This site on gamma-glutamylaminecyclotransferase poses a problem of mixed chemistry: aromatic rings, acidic and basic side chains and exposed loop backbone lie close together, so a binder has to cover nonpolar surface without stranding polar groups. All structures and outcomes here, including every effect on binding, come from computation rather than experiment.

The target sequence is MAHVFVYGTLKRGQPNHKVMLDGAHGSAVFRGRGRTAEPYPLVIAGEYNIPRLLQLPGRGRCVAGEIYEVDEKMLRFLDDFEGCPDLYQRTAVRVRVLEWEGGARPGDSLRCFVYSTATYAPEWVHLPYHDSYDSEGAHGLRYHPREAR

The starting design, a 66-residue minibinder with three helices, is QLSAAEQFIEANRPPRDEMRAYIAEARKANGGPISSEDLKKYFEKQGLDGESAMNRLLDLQERFSQ

This is the structural model for those sequences.
Amino acid sequence: MAHVFVYGTLKRGQPNHKVMLDGAHGSAVFRGRGRTAEPYPLVIAGEYNIPRLLQLPGRGRCVAGEIYEVDEKMLRFLDDFEGCPDLYQRTAVRVRVLEWEGGARPGDSLRCFVYSTATYAPEWVHLPYHDSYDSEGAHGLRYHPREAR
Amino acid sequence: QLSAAEQFIEANRPPRDEMRAYIAEARKANGGPISSEDLKKYFEKQGLDGESAMNRLLDLQERFSQ
């Protein structure tokens, strides 16, 4: 079992959350909410308004998200889903735990896997930095699912 | 005869593409993650137009992630 921190379209109420719920992909159990302990740029970028976490620790904001406990099958699925390691990369980050359920709280922080990218357009580092993502948020940048691209 | 769940998995898998093979080779040679700048230099060492290769990779990322 591993902990994965999701900050974008995989969160509850977001366009790809169904991916986390499908038992054919493996097991993912919601554990809690948190924020990255370090700031990262979370930008909405590209033609399809995709939320992207850039591997530039120390820039941007501490990003809000959800913590899931996943089995090996789900971890392999998520790696494929994100095109790892070529398109996105799975790295470990420290997450400050804000809410926890389903057992004893693991303390104030927890190391989680996150999907982020070291590959980004230079202009993306000048886009607005978000501390949380909502596809229907005030930014007005509507997410385009893969089947619509 | 794939189930609906198996069909979803396969339909959402990023395609194999020669640019993905180049980045895999670059990461292996680097011993780990490679910056965008160093990846562009790697492509140029392979005889590719570095800007075009990076744009292709960003396009794959755009179409086949999240």
């Amino acid at each position: 079992m591993a902990h994965v921190f999701v900050y974008g379209t995989l969160k509850r109420g977001q366009p790809n959350h169904k991916v986390m719920l499908d038992g054919a992909h493996g097991s993912a159990v919601f554990r809690g909410r948190g924020r990255t302990a370090e700031p990262y740029p979370l930008v909405i970028a590209g033609e399809y308004n995709i939320p992207r976490l850039l591997q530039l620790p120390g820039r941007g904001r501490c990003v809000a998200g959800e913590i899931y406990e996943v089995d090996e099958k789900m971890l392999r699925f998520l790696d494929d889903f994100e095109g790892c390691p070529d398109l996105y990369q799975r790295t470990a980050v420290r997450v400050r735990v804000l809410e926890w359920e389903g057992g004893a709280r693991p303390g104030d922080s927890l190391r989680c896997f996150v999907y982020s990218t070291a590959t980004y357009a230079p202009e993306w580092v000048h886009l607005p930095y978000h501390d949380s993502y909502d596809s229907e948020g005030a930014h007005g940048l509507r997410y385009h699912p893969r089947e619509a691209r | 005869q794939l189930s609906a769940a198996e069909q979803f998995i396969e339909a959402n898998r990023p395609p194999r593409d020669e640019m993905r093979a180049y980045i895999a080779e670059a990461r292996k040679a680097n011993g780990g993650p490679i910056s965008s700048e160093d990846l562009k230099k790697y492509f140029e060492k392979q005889g590719l137009d570095g800007e075009s290769a990076m744009n292709r990779l960003l396009d794959l990322q755009e179409r086949f992630s999240q």

The first candidate combines L57Y, in helix 3, with Q66N, at the C-terminus, and ranks far higher than the start. Leucine rests against the target's T119; tyrosine keeps that contact, reaches L87 and hydrogen bonds to the D86 backbone. The shorter terminal residue leaves the target's I50 and P51 for F81, while its backbone gains bonds to T9 and N16. Either set of new bonds could explain the gain, and both replacements are carried forward.

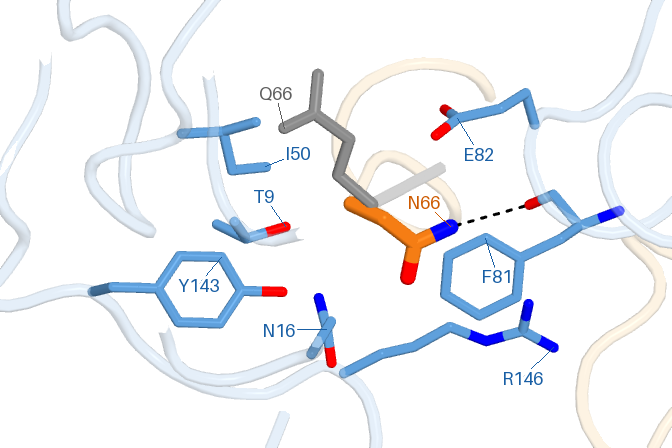
Q66N near target T9, N16, F81 and Y143, with the old side chain gray, the new one orange and target residues blue. In every panel, a dashed line is a polar contact in that particular model; the text follows the consensus of the predictions, so the two can differ.

R20D in helix 1, together with Y57E, ranks far lower than the running best. The arginine forms a salt bridge with the target's D86, and the tyrosine bonds to that residue's backbone. Once they are replaced, the binder cannot be placed reliably. Repulsion between two new carboxylates and an acidic target loop is a plausible cause.

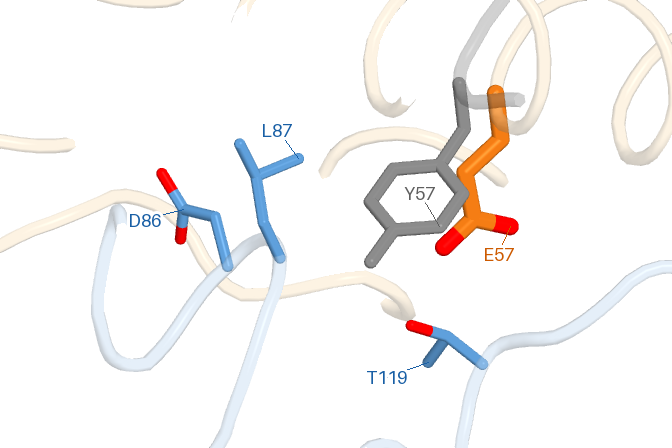
Y57E beside target D86, L87 and T119.

With I34S in a binder loop and R63Q in helix 3, the design ranks far lower. Both positions keep their backbone hydrogen bonds, to the target's T119 and R149 respectively, so local contacts do not explain the drop. Elsewhere, binder R13 loses its salt bridge to target D80, and binder L60 leaves target L87, suggesting an indirect effect.

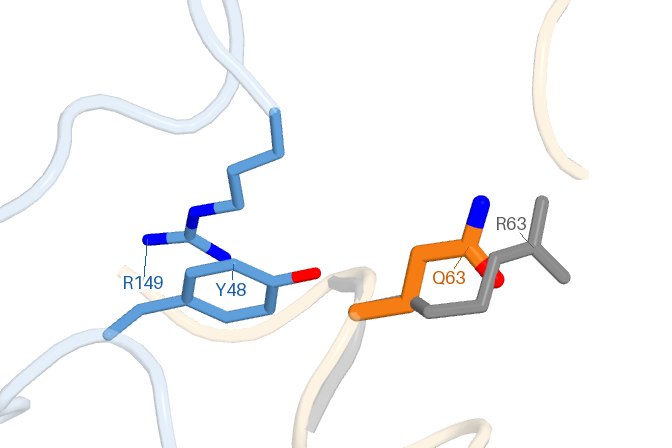
R63Q with target Y48 and R149.

Pairing Q61V in helix 3 with F64P in the tail beyond it gives a candidate that ranks far lower. Glutamine hydrogen bonds to the target's T117 and the backbones of L87 and T119, whereas valine, lacking an amide, only touches L87. Position 64 moves from the target's R146 to N16 and F81. The whole binder shifts, losing salt bridges to target D80 and D86. The missing amide and proline's rigid backbone may both contribute.

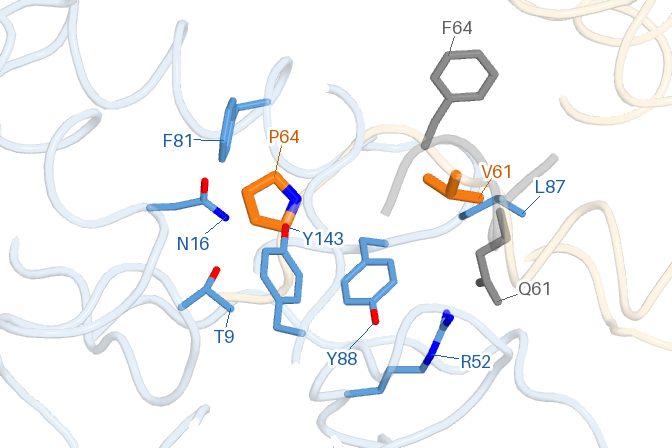
Q61V and F64P among target N16, F81, L87 and Y88.

The loop replacement P33K, made with Y57L, ranks far lower. In the running best, the proline lies against the target's Q89, and the tyrosine spans D86, L87 and T119. The candidate has no dependable bound arrangement, so the loss of the ring cannot be separated from the effect of a charged, more flexible loop.

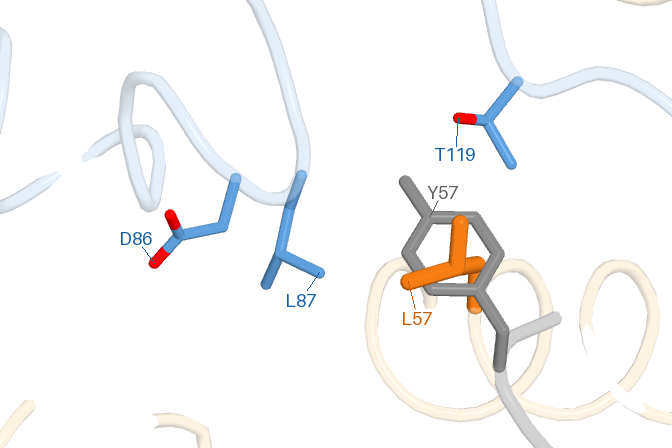
Y57L next to target D86, L87 and T119.

R16N in helix 1 and N66Q together rank far lower. The arginine only grazes the target's D86, and its replacement finds no lasting partner. Residue 66 keeps its backbone bond to the target's Y143 but loses T9, N16 and F81. That is the larger visible loss, though it does not establish which replacement is responsible.

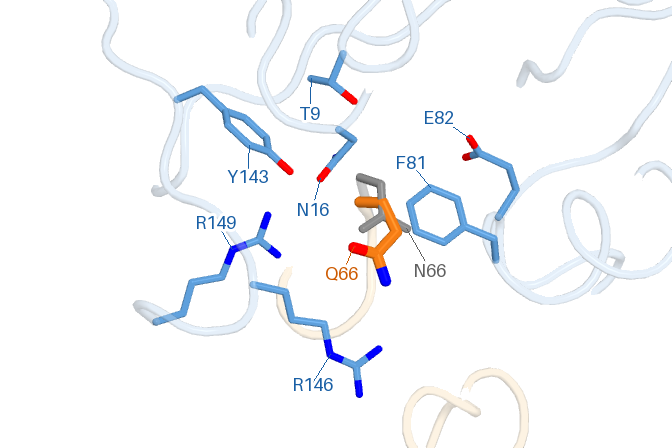
N66Q amid target T9, N16, F81 and Y143.

A candidate carrying the adjacent helix 3 replacements Q61D and E62I ranks far lower. The glutamine's hydrogen bond donor is removed, as is a glutamate that pairs with the target's R52 and bonds to the E47 and Y48 backbones. No trustworthy pose emerges, which would fit the loss of two polar anchors at once.

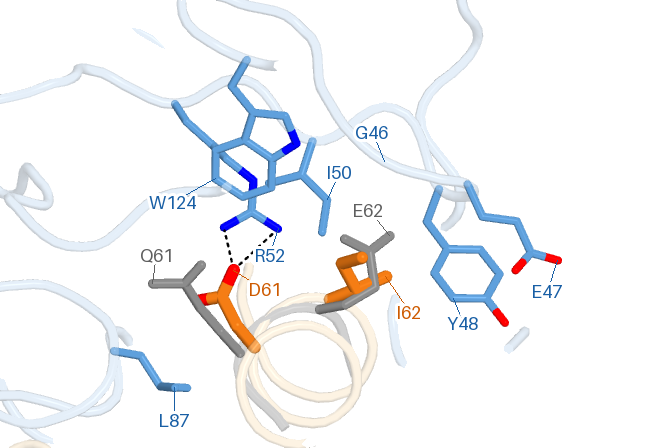
Q61D and E62I with target E47, Y48, R52 and L87.

When R16L accompanies E62D, the design ranks higher. Leucine exchanges the arginine's glancing contact with target D86 for nonpolar packing against L87. Aspartate keeps the salt bridge to the target's R52 but gives up the bonds to the E47 and Y48 backbones. Binder I9 also reaches target F81. Added packing, a shorter acid or both may help, and the pair enters the running best.

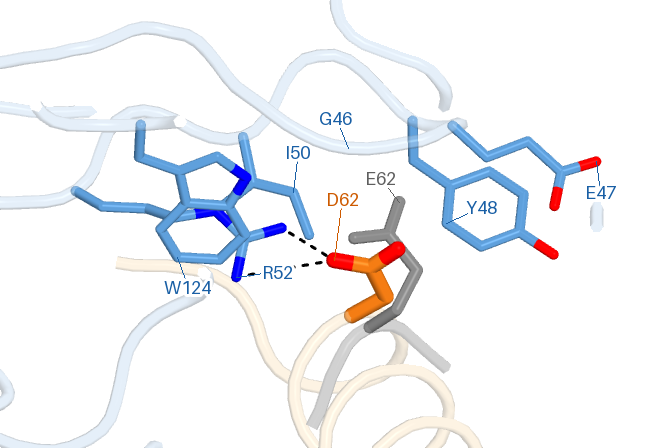
E62D near target G46, E47, Y48 and R52.

On its own, L58Y in helix 3 ranks higher and is kept. Both side chains lie against the target's Y120 and A121, so the gain comes without a new partner at this position. A broad, flat ring probably covers that loop better than leucine does, although a few hydrogen bonds also rearrange elsewhere.

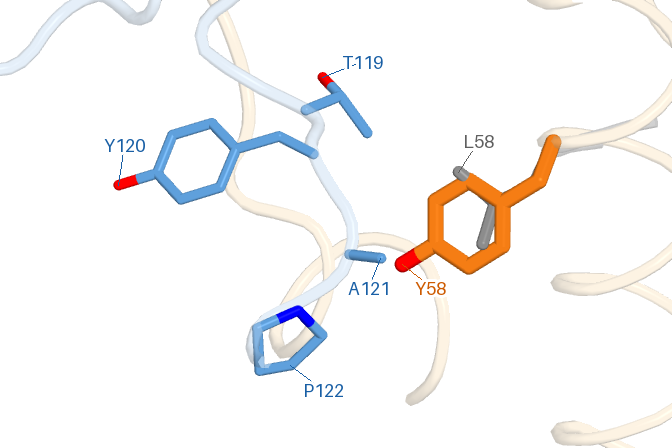
L58Y beside target T119, Y120, A121 and P122.

L39N, in helix 2, ranks lower. Leucine scarcely reaches the target's T119, and asparagine makes fuller contact, but without a hydrogen bond. Binder Y57 also loses its bond to the target's L87 backbone. Covering an unpaired amide may cost more than the added contact returns.

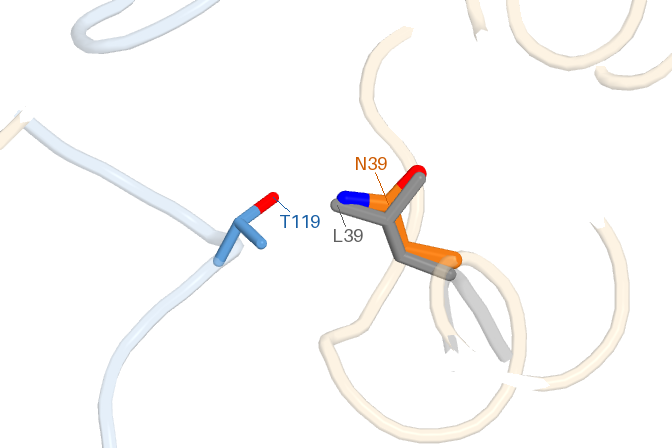
L39N with target T119.

Two tail replacements, F64Y and N66F, produce a candidate that ranks far lower. In the running best, binder N66 now hydrogen bonds to the target's Y7, T9 and P51, while binder F64 sits against target E82, G83 and L87. Phenylalanine at 66 retains none of those bonds and meets only target F81, and tyrosine at 64 merely brushes its neighbours. The tail's recess appears to accommodate the extra bulk poorly.

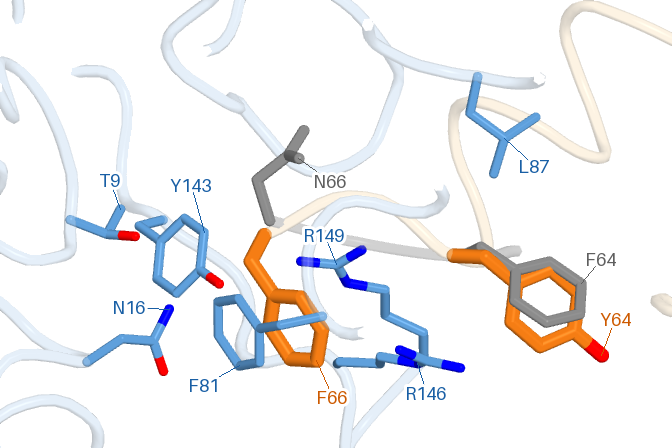
F64Y and N66F near target T9, F81, L87 and R146, with the old binder laid onto the new pose.

A5M in helix 1, combined with D62E, ranks lower. Position 5 moves from the target's F77 to F81, while binder I9 loses contact with target D80 and F81, as though methionine displaces it. Glutamate keeps the salt bridge to target R52 and adds contacts with G46 and E47, so the visible losses lie away from position 62.

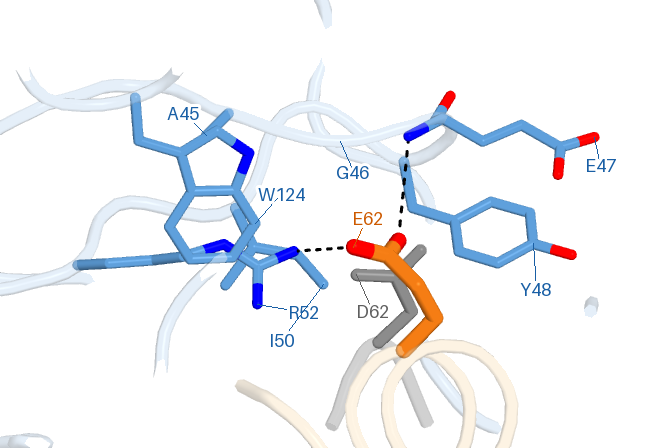
D62E among target G46, E47, Y48 and R52.

The design ranks lower with R63Y and the tail replacement S65A. Tyrosine leans on the target's R146, where the arginine's backbone makes a hydrogen bond. Alanine lacks the hydroxyl that bonds to target N16 and Y143, although it touches F81 and gains a backbone bond to T9. The new packing seems not to repay the lost polar contacts.

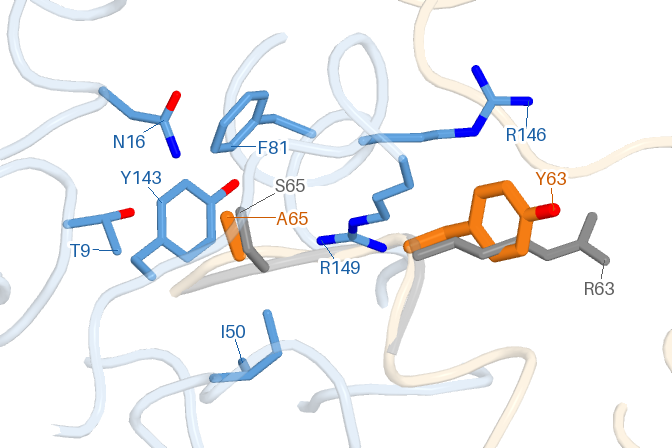
R63Y and S65A with target N16, F81, Y143 and R146.

Y57L with N66Q ranks about level with the running best, which stays unchanged. Leucine gives up the target's D86 and L87 and keeps only T119. Glutamine preserves the bonds to target Y7 and T9 and swaps the P51 backbone for that of Y115. This undoes the first candidate at no clear cost, so the value of that pair evidently depends on the surrounding design, perhaps on how the tail is seated.

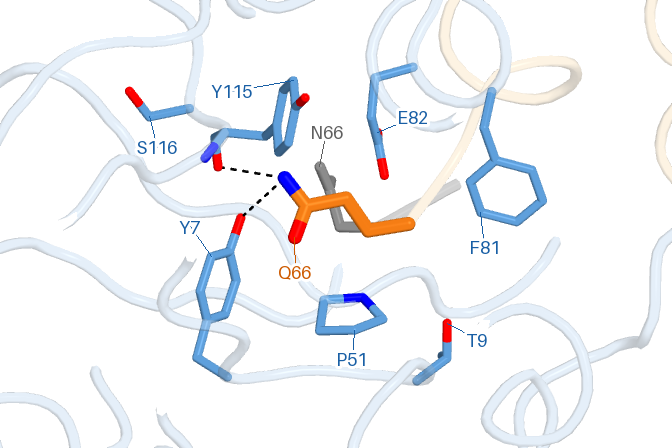
N66Q near target Y7, T9, P51 and Y115.

Making D62E alongside F64A gives a design that ranks lower. Either acid pairs with the target's R52. Alanine touches target E82 and Y88 but cannot reach G83 and L87 as the ring does, and binder I9 loses target F77. Reduced packing is a reasonable explanation, though the longer acid may share the blame.

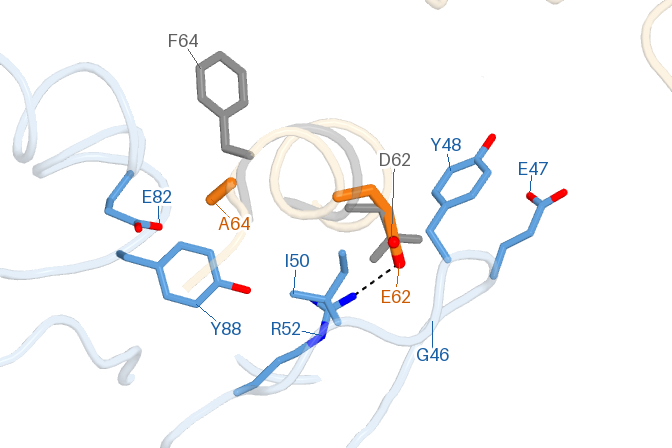
D62E and F64A beside target Y48, R52, E82 and Y88.

Y58L plus D62K ranks lower. Leucine still meets the target's Y120 and A121, while lysine trades the salt bridge to target R52 for one to E47. That alternative partner may cushion the charge reversal. Because leucine already ranks below tyrosine at 58, the lysine's own effect is uncertain.

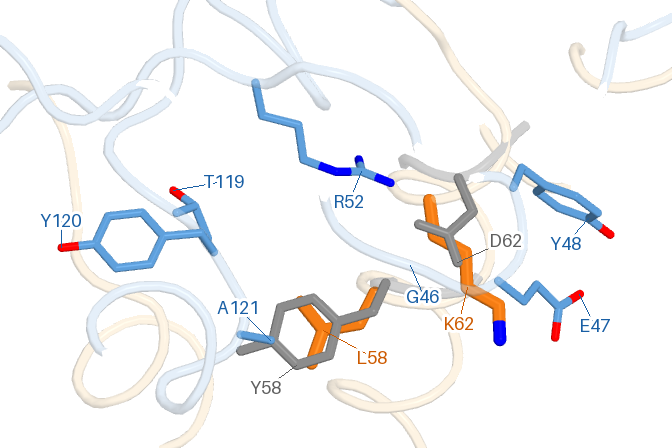
Y58L and D62K with target E47, R52, Y120 and A121.

With S3T near the N-terminus and A53L in helix 3, the candidate ranks higher, and both are carried forward. Threonine touches and hydrogen bonds to the target's H25 just as serine does, and neither residue at 53 holds a target contact. Binder Y57 and D62 gain bonds to the backbones of target T119 and E47, respectively, but other contacts disappear. The contacts leave the gain largely unexplained.

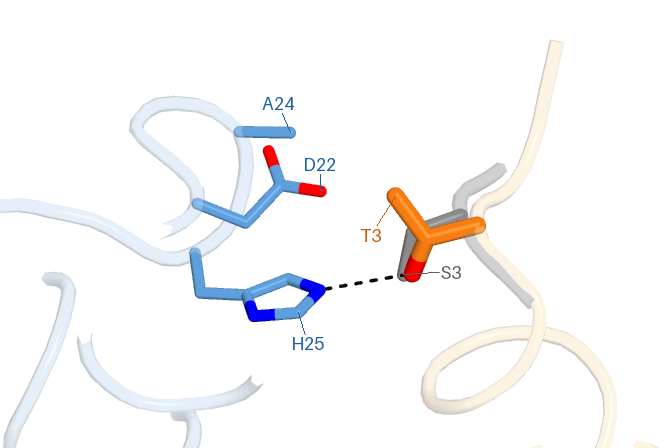
S3T near target D22, A24 and H25.

The single replacement Y58I ranks far lower. Isoleucine keeps the target's A121 but leaves Y120 for W124, and the salt bridge between binder R13 and target D80 is lost. Tyrosine and leucine both reach target Y120, so a side chain branched close to the backbone may fit this surface badly and unsettle the wider interface.

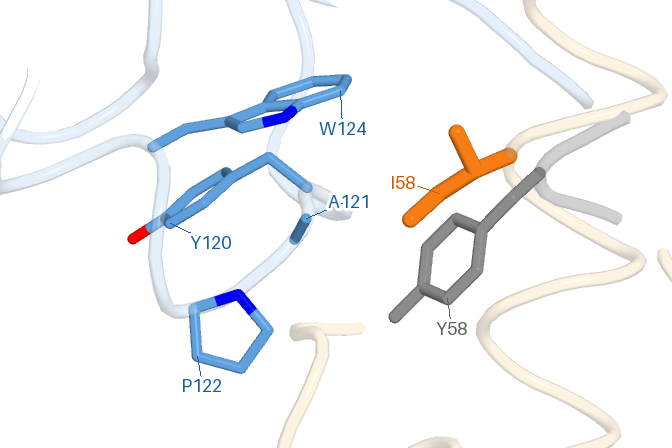
Y58I beside target Y120, A121, P122 and W124.

The best design overall carries S3T, R16L, A53L, L57Y, L58Y, E62D and Q66N. It ranks far higher than the start, and its interface is predicted with confidence.

Its sequence is QLTAAEQFIEANRPPLDEMRAYIAEARKANGGPISSEDLKKYFEKQGLDGESLMNRYYDLQDRFSN

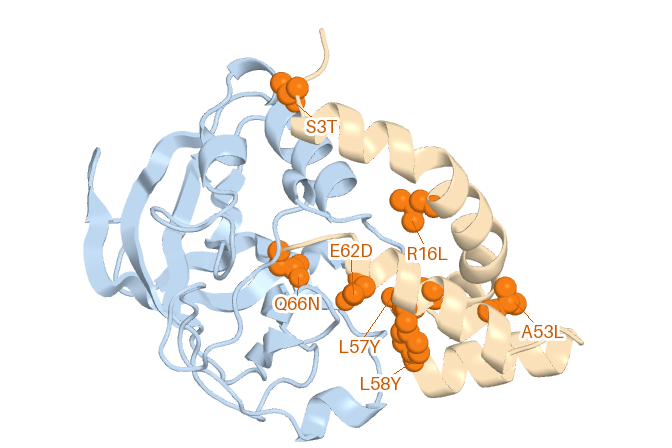
The final complex, with the target pale blue, the binder pale orange and side chains that differ from the start as orange spheres.

The predictions favor a binder that engages this target through helix 3 and its tail. The clearest preference, supported by single replacements, is for tyrosine at 58 against the target's Y120 and A121. Paired replacements suggest glutamine at 61 to bond with target L87, T117 and T119, and aspartate at 62 facing target R52. In the tail, they favor phenylalanine at 64 for packing, serine at 65 for its hydroxyl, and an amide at 66 near target Y7 and T9. Binder Y57 and N66 help greatly as a pair in the starting design but are dispensable together in a later one. Helix 1 supplies modelled support, with I9 and L16 covering nonpolar patches and R13 and R20 pairing with target D80 and D86.

The predictions most directly disfavor isoleucine at binder position 58 and asparagine at 39. With less certainty about individual causes, they also argue against acids facing target D86, removing the amide at 61, proline or alanine at 64, and added aromatic bulk in the tail.